# Mutations in a minibinder directed at YhbY

The target is the bacterial ribosome assembly RNA-binding protein YhbY.

Target sequence: MLNGMERTRLRGEAHHLKPIVIVGENGITEGLILAVHEALCQHELIKIRMHDPEDKHAAAEQLATEAHAVLLGLRGHTVILYRPFLKI

Starting binder sequence: MSKKERRKRFKRYAKVLKRLIRKARKKKGKGITLTVTISQDGEEETLTFEGSDPKELARLVLNTLHLLEIFGIKYKMSKSLKKFLKKARRQ

Structure prediction before any mutation:
């Protein structure tokens, strides 16, 4: 479980990231969720840009839930997700 | 979902997993080869992991198994794979 200090640090790190996944007009599809999983396999911390979401808070929560990731923040239409790699 | 639809989805997910494993791979050839058998509704696929760095390879396998659990796809680890993962943990 992430504490407040860890969340603040991760959000600071995320500030400099560019979105690497884009939720397009079709919304959160199975293909989009697979792309999110692929991104999280390469990076523990990612940004997702949403194009004109109908309900950005609901979409952000859905992305986090389906990706099994922590929702660190939602700024404008950009979602920040964190999923630490499993340690050996 | 019908059995036919589940099998189609399984093949799609297997293709994605194979792509993820291939993209994570840094160096071909020489080294360790590990396999995991995945299955759903009578369909089977083999995931092959190759690498020369035991810790990097073990991490890739563990994170791939985590995705399989998220996707609800059954998998089997051989005794040799379990032993490999245990050994990599100590290093």
């Amino acid at each position: 479980m992430l504490n407040g200090m860890e969340r603040t640090r991760l959000r600071g790190e995320a500030h400099h990231l560019k979105p690497i996944v884009i939720v397009g007009e079709n919304g959160i599809t199975e293909g989009l969720i697979l792309a999110v999983h692929e991104a999280l396999c390469q990076h523990e911390l990612i940004k997702i840009r949403m194009h004109d979401p109908e309900d950005k808070h609901a979409a952000a929560e859905q992305l986090a839930t389906e990706a099994h990731a922590v929702l660190l923040g939602l700024r404008g239409h950009t979602v920040i997700l964190y999923r630490p790699f499993l340690k050996i | 979902m019908s059995k036919k639809e589940r099998r189609k989805r399984f093949k799609r997910y297997a293709k994605v997993l194979k792509r993820l494993i291939r993209k994570a791979r840094k160096k071909k050839g020489k080294g360790i080869t590990l396999t995991v058998t995945i299955s759903q509704d009578g369909e089977e696929e083999t995931l092959t992991f190759e690498g020369s760095d035991p810790k990097e390879l073990a991490r890739l396998v563990l994170n791939t198994l985590h995705l399989l659990e998220i996707f609800g796809i059954k998998y089997k680890m051989s005794k040799s794979l379990k032993k490999f993962l245990k050994k990599a943990r100590r290093q």

All structures and binding effects described here are predicted by computation rather than measured in the laboratory.

Variant 1. The starting binder, which serves as the initial reference, receives R to Y at position 19 and F to Y at position 71. R19 forms a salt bridge with target E38, and F71 rests on target L34 and H37. With these mutations, binding would probably be severely compromised. No reliable complex emerges. The lost charge pair or the added hydroxyl at position 71 could be responsible, and this variant cannot separate them.

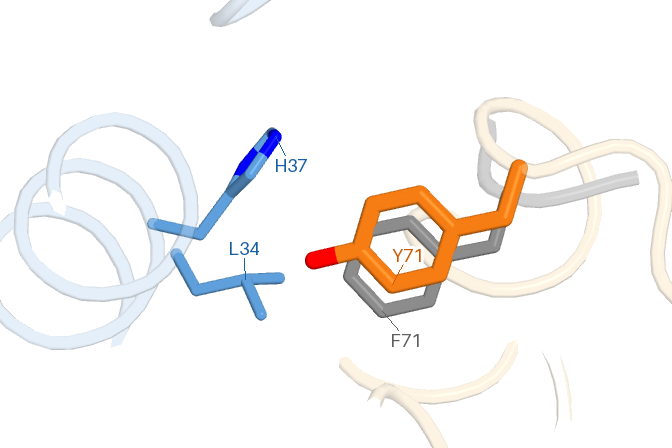
F to Y at binder position 71 beside target L34 and H37, with the old side chain gray, the new one orange and target residues blue. Here and below, any dashes link polar atoms that lie close in one sampled model; some don't hold up in repeat predictions, and the text doesn't count them.

Variant 2. The mutations are L to I at position 20, which lies against target E38, and K to P at position 79, which has no lasting target contact. This binder is a much stronger predicted hit and becomes the reference, with both mutations carried forward. I20 reaches target C41 as well as E38, and binder R19 now also packs against E38. The branched isoleucine may fit this helical surface better, although an indirect effect of P79, still out of contact, cannot be excluded.

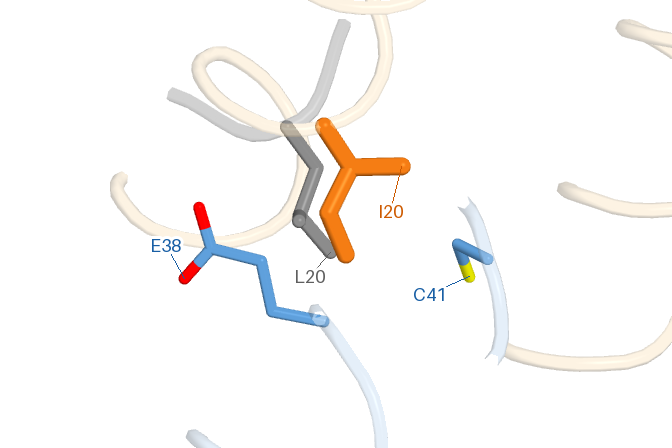
L to I at binder position 20, with target E38 and C41.

Variant 3. The binder takes L to W at position 62 and R to K at position 89, both of which touch target I88. Bearing these substitutions, it is predicted to bind less strongly, and the reference stands. W62 contacts target L86 and I88, while K89 stays on I88. The contacts alone do not explain the decline, though tryptophan may be too bulky for this site.

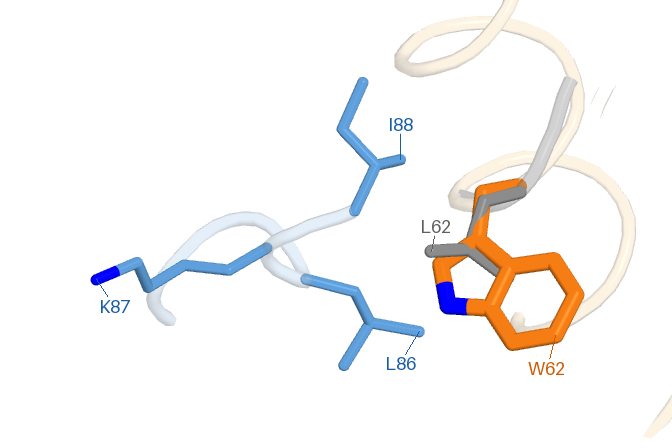
L to W at binder position 62, with target L86, K87 and I88.

Variant 4. The mutations are R to Q at position 9 and K to W at position 23, where the original residues form salt bridges with target E30 and E38, respectively. Following these changes, the binder is expected to bind far less tightly, and neither is kept. Q9 contacts E30 with a hydrogen bond, and W23 lies against target Q42. Neutral side chains probably compensate poorly for the lost charge pairs, but the share of each mutation is unknown.

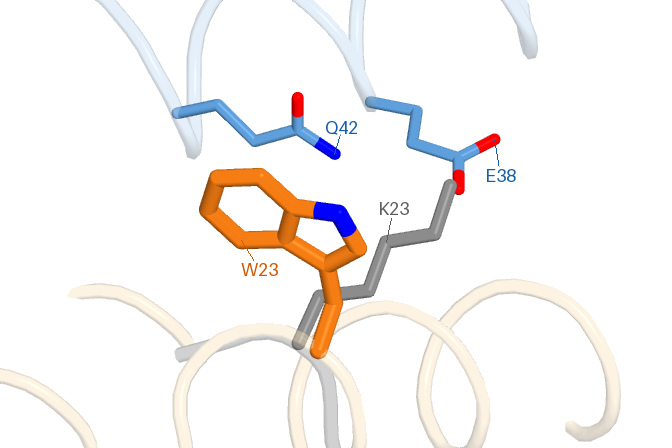
K to W at binder position 23, with target E38 and Q42.

Variant 5. The single mutation is A to V at position 58, a helix 2 residue touching target I88. The predicted affinity exceeds that of the reference, which this variant replaces. V58 stays on I88, while binder L62 gains contact with target K87 and binder I70 with target H37. A modestly larger nonpolar side chain probably fills the space beside I88 and helps seat the helix.

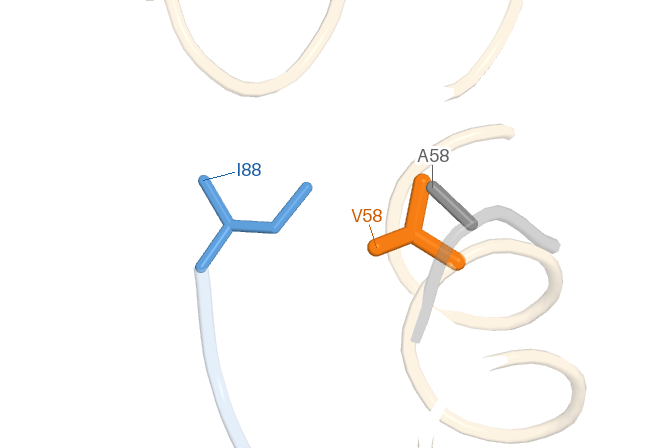
A to V at binder position 58, with target I88.

Variant 6. The binder receives R to K at position 59, which lies on target F85, and L to G at position 67, which lies on target H37 and C41. Predicted binding is sharply down against the reference, and both mutations are dropped. The complex cannot be modelled with confidence. Glycine removes a nonpolar side chain and tends to destabilize helices, making it the likelier cause, but K59 may contribute.

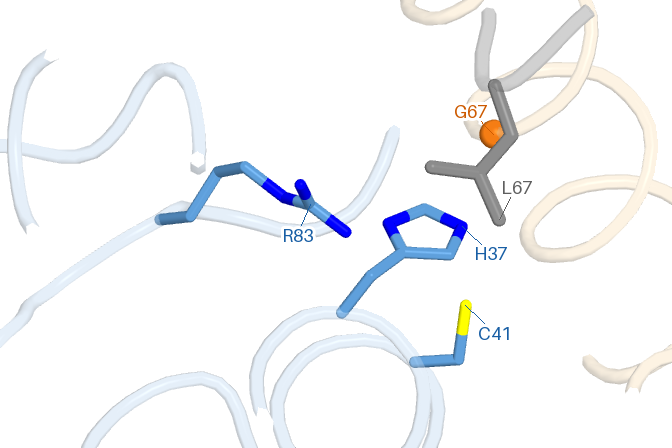
L to G at binder position 67, with target H37, C41 and R83.

Variant 7. The mutations are E to L at position 43, a strand residue with no persistent target contact, and H to L at position 66, which rests on target L86. With both in place, binding would probably be about the same, so the reference is retained. L43 makes no stable contact either, and L66 still meets L86. This contact appears to need only a packing surface, which either side chain can supply.

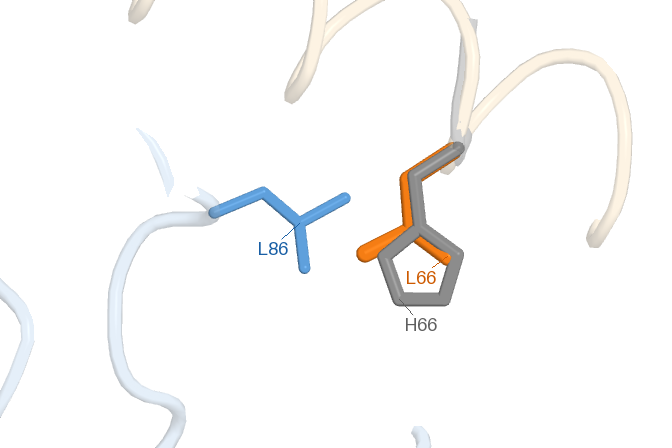
H to L at binder position 66, with target L86.

Variant 8. The binder takes N to Q at position 63 and K to R at position 87. N63 touches target F85 and hydrogen-bonds to the backbone of target L86, whereas binder K87 has no regular partner on the target. The variant is a comparable predicted hit and is not adopted. Q63 instead packs against target C41 and hydrogen-bonds to its backbone, while R87 remains unengaged. The longer amide seems to exchange one backbone partner for another at little cost.

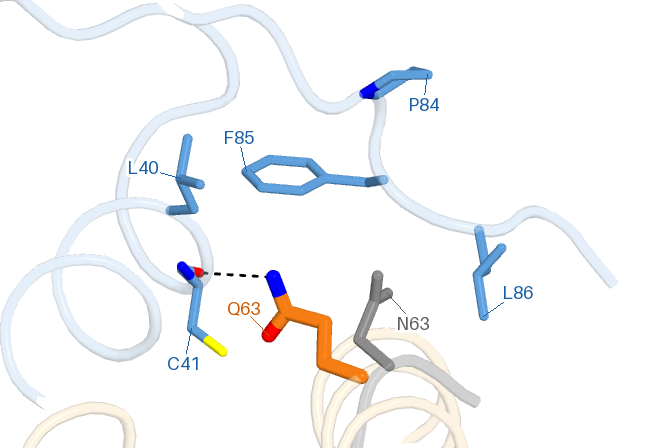
N to Q at binder position 63, with target C41, F85, L86 and nearby residues.

Variant 9. The mutation is R to Y at position 59, which packs against target F85. Bearing this substitution, the binder is predicted to bind less strongly, and R59 is retained. Y59 moves to target K87. Binder R9 gains packing on target E30, but binder L62 loses target L86 and K87, and binder I70 loses target H37. The rigid ring may disturb how helix 2 sits along the target's C-terminal loop.

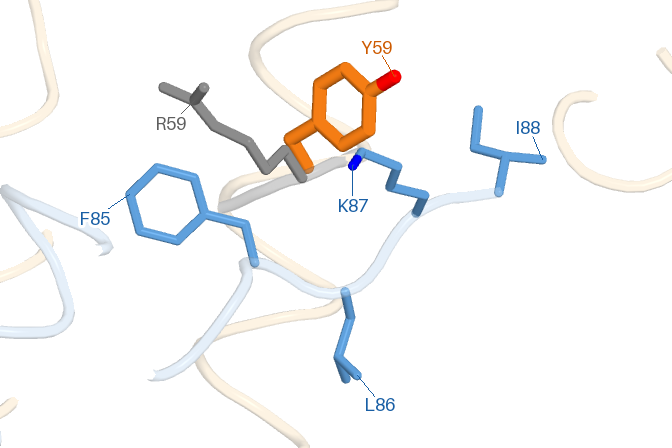
R to Y at binder position 59, with target F85, L86, K87 and I88.

Variant 10. The mutations are R to Y at position 12 and N to I at position 63. R12 forms a salt bridge with target E30 and touches L34, while N63 contacts target F85 and the L86 backbone. Following these changes, the binder is expected to bind much less tightly, and both are discarded. No dependable binding mode is found. Isoleucine cannot make the side-chain hydrogen bond available to N or Q, which may matter, but Y12 could also be responsible.

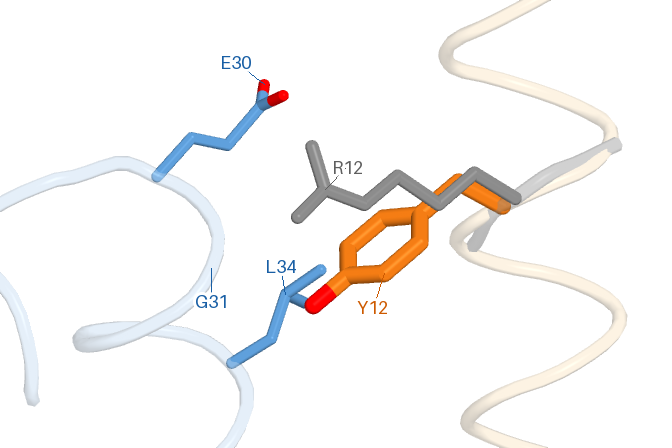
R to Y at binder position 12, with target E30, G31 and L34, the variant being overlaid on the earlier design's pose.

Variant 11. The mutation is R to A at position 89, a helix 3 residue touching target I88. The computed affinity roughly equals that of the reference, which stays in place. A89 still reaches I88, so the long, charged side chain appears dispensable. This tolerance suggests that W62, more than K89, accounts for the decline in variant 3.

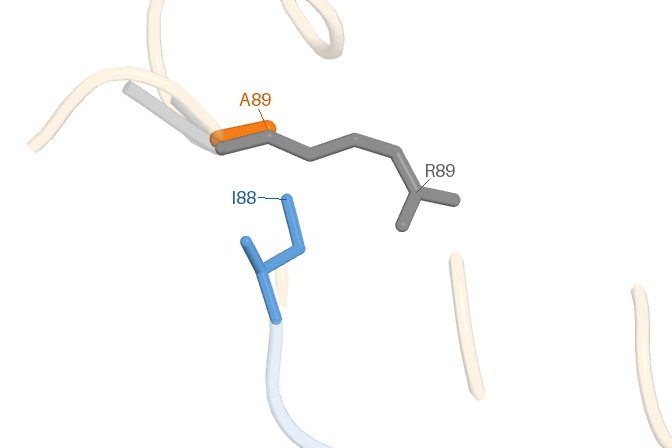
R to A at binder position 89, with target I88.

Variant 12. F to Y at position 71, which rests on target L34 and H37, is now made alone. Predicted binding is far below the reference, and F71 stays. Y71 contacts and hydrogen-bonds to H37 but leaves L34. Binder R9 gains packing on target E30, while binder R19 and I70 lose packing on target E38 and H37, respectively. The hydroxyl probably draws the ring off its nonpolar seat, at a cost the hydrogen bond does not repay. This mutation may be enough to explain variant 1.

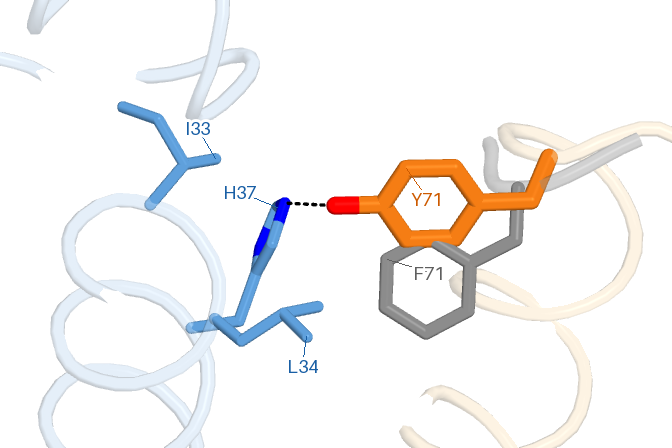
F to Y at binder position 71, with target I33, L34 and H37.

Variant 13. The binder receives I to M at position 20, which contacts target E38 and C41, and L to N at position 67, which contacts target H37 and C41. These mutations would probably impair binding greatly, and neither is carried forward. M20 only grazes C41, and N67 keeps C41 but loses H37. The binder shifts, gaining contacts with target L34, E38 and I88 while its R12 and Y13 release target E30. Poorer nonpolar packing around C41, from either mutation, may underlie the movement.

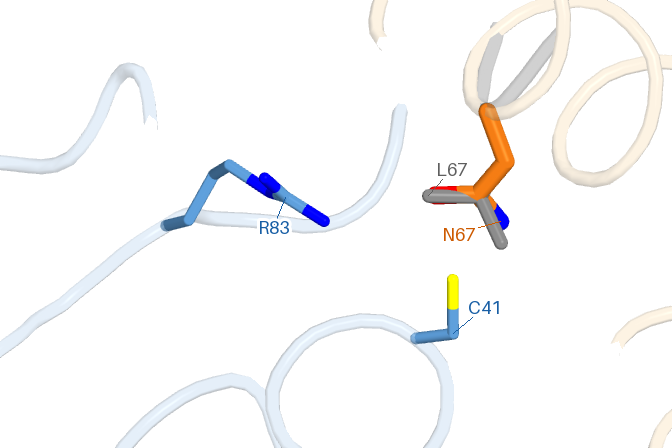
L to N at binder position 67, with target C41 and R83, the old binder being overlaid on the new pose.

Variant 14. The mutations are V to M at position 58, against target I88, and L to Y at position 67, against target H37 and C41. This binder is a far weaker predicted hit, leaving the reference unchanged. Its placement on the target is unresolved. Both side chains grow, so crowding at either site is plausible. Together with the G and N variants, this suggests that position 67 suits a medium-sized aliphatic residue, although it is never mutated alone.

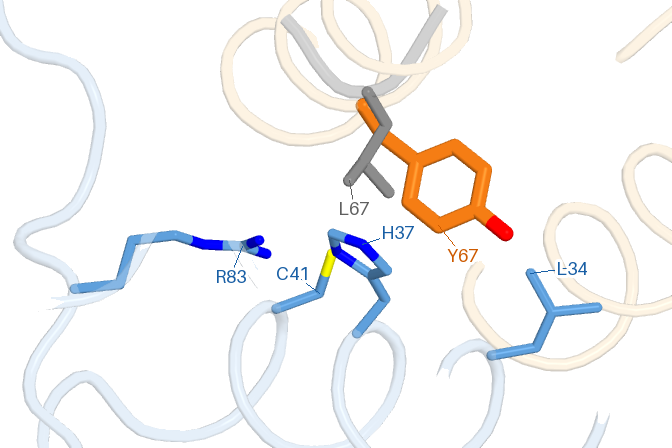
L to Y at binder position 67, with target L34, H37, C41 and R83.

Variant 15. The binder takes L to M at position 62, which touches target L86, K87 and I88, and I to W at position 70, which touches target H37 and H68. Bearing these substitutions, it is predicted to bind much less strongly and is set aside. W70 adds target R83 to its contacts, and binder R9 gains packing on target E30. However, M62 merely brushes L86, and binder N63 and R89 lose target F85 and I88, respectively. The C-terminal loop seems less well held, whether through a poor methionine fit or displacement by tryptophan.

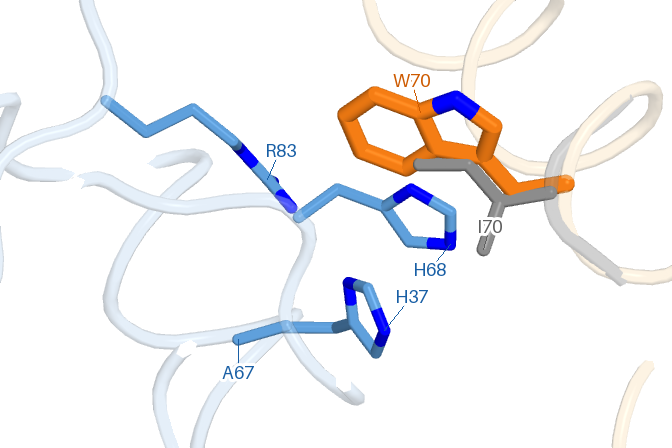
I to W at binder position 70, with target H37, A67, H68 and R83.

Variant 16. The sole mutation is I to S at position 70, between target H37 and H68. Following this change, the binder is expected to bind far less tightly, so I70 is kept. No credible docked structure results. A small polar side chain probably cannot replace the nonpolar surface that isoleucine presents to these histidine rings.

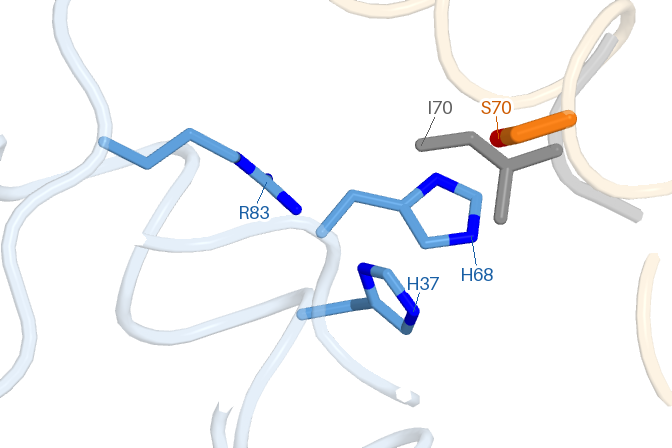
I to S at binder position 70, with target H37, H68 and R83.

Variant 17. The mutation is R to N at position 12, which pairs with target E30 and rests on L34. The predicted affinity approximately matches that of the reference, which is retained. N12 loses the salt bridge and scarcely reaches L34, while binder R9 adds packing on E30. Binder R9 and Y13 may hold E30 adequately without it. Loss of the R12 charge alone is therefore unlikely to explain variant 10.

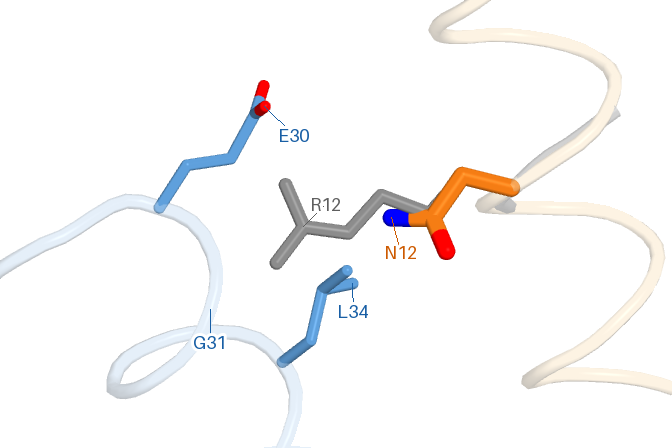
R to N at binder position 12, with target E30, G31 and L34.

Variant 18. The mutations are R to F at position 19 and N to A at position 63. R19 packs against and forms a salt bridge with target E38, while N63 engages target F85 and the L86 backbone. Computed binding falls steeply against the reference, and neither mutation is adopted. The binder has no well-defined position on the target. Each mutation removes a polar interaction, and either loss could be the cause.

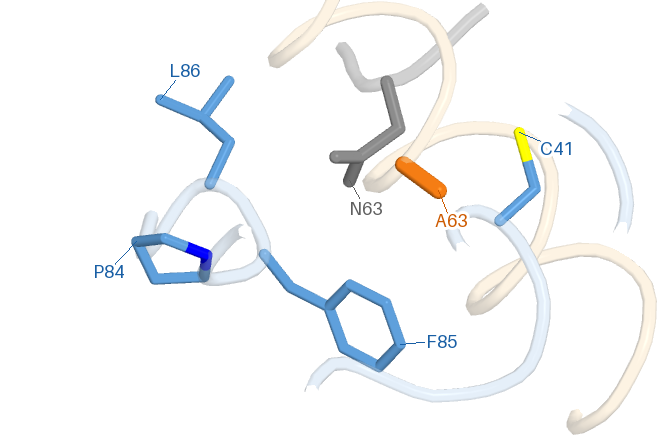
N to A at binder position 63, with target C41, P84, F85 and L86.

The best design overall is variant 5, which carries L to I at position 20, A to V at position 58 and K to P at position 79. Its complex is modelled with confidence, and its predicted binding is far stronger than that of the starting binder.

Final binder sequence: MSKKERRKRFKRYAKVLKRIIRKARKKKGKGITLTVTISQDGEEETLTFEGSDPKELVRLVLNTLHLLEIFGIKYKMSPSLKKFLKKARRQ

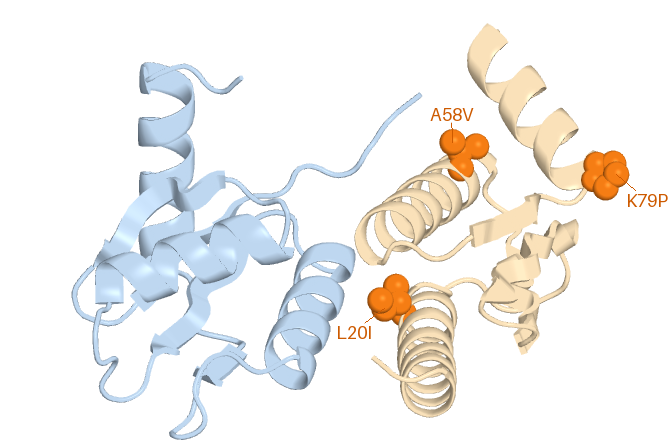
The final complex, with the target pale blue, the binder pale orange and the side chains that differ from the start shown as orange spheres.

The predictions favor a binder that covers both the target helix spanning E30 to C41 and the C-terminal loop from F85 to I88. On binder helix 1, they favor positive side chains at positions 9, 19 and 23 facing target E30 and E38, with I20 beside target C41, although none of these is tested alone. Binder Y13 and V16 also cover target L34 but are never varied.

On binder helix 2, the clearest preferences are nonpolar: F71 on target L34 and H37, I70 between target H37 and H68, and V58 on target I88. Paired mutations also point to leucine at positions 62 and 67 and to an amide, N or Q, that can reach the target backbone from position 63. Arginine is preferred to tyrosine at position 59, while positions 12, 66 and 89 tolerate N, L and A, respectively.

The predictions argue against a hydroxyl on the ring at position 71 and a small polar residue at position 70. Less directly, they disfavor large aromatics at positions 62, 67 and 70, glycine or asparagine at 67, and removal of the charges facing target E38. Closely fitting nonpolar side chains appear to serve this target better than added bulk.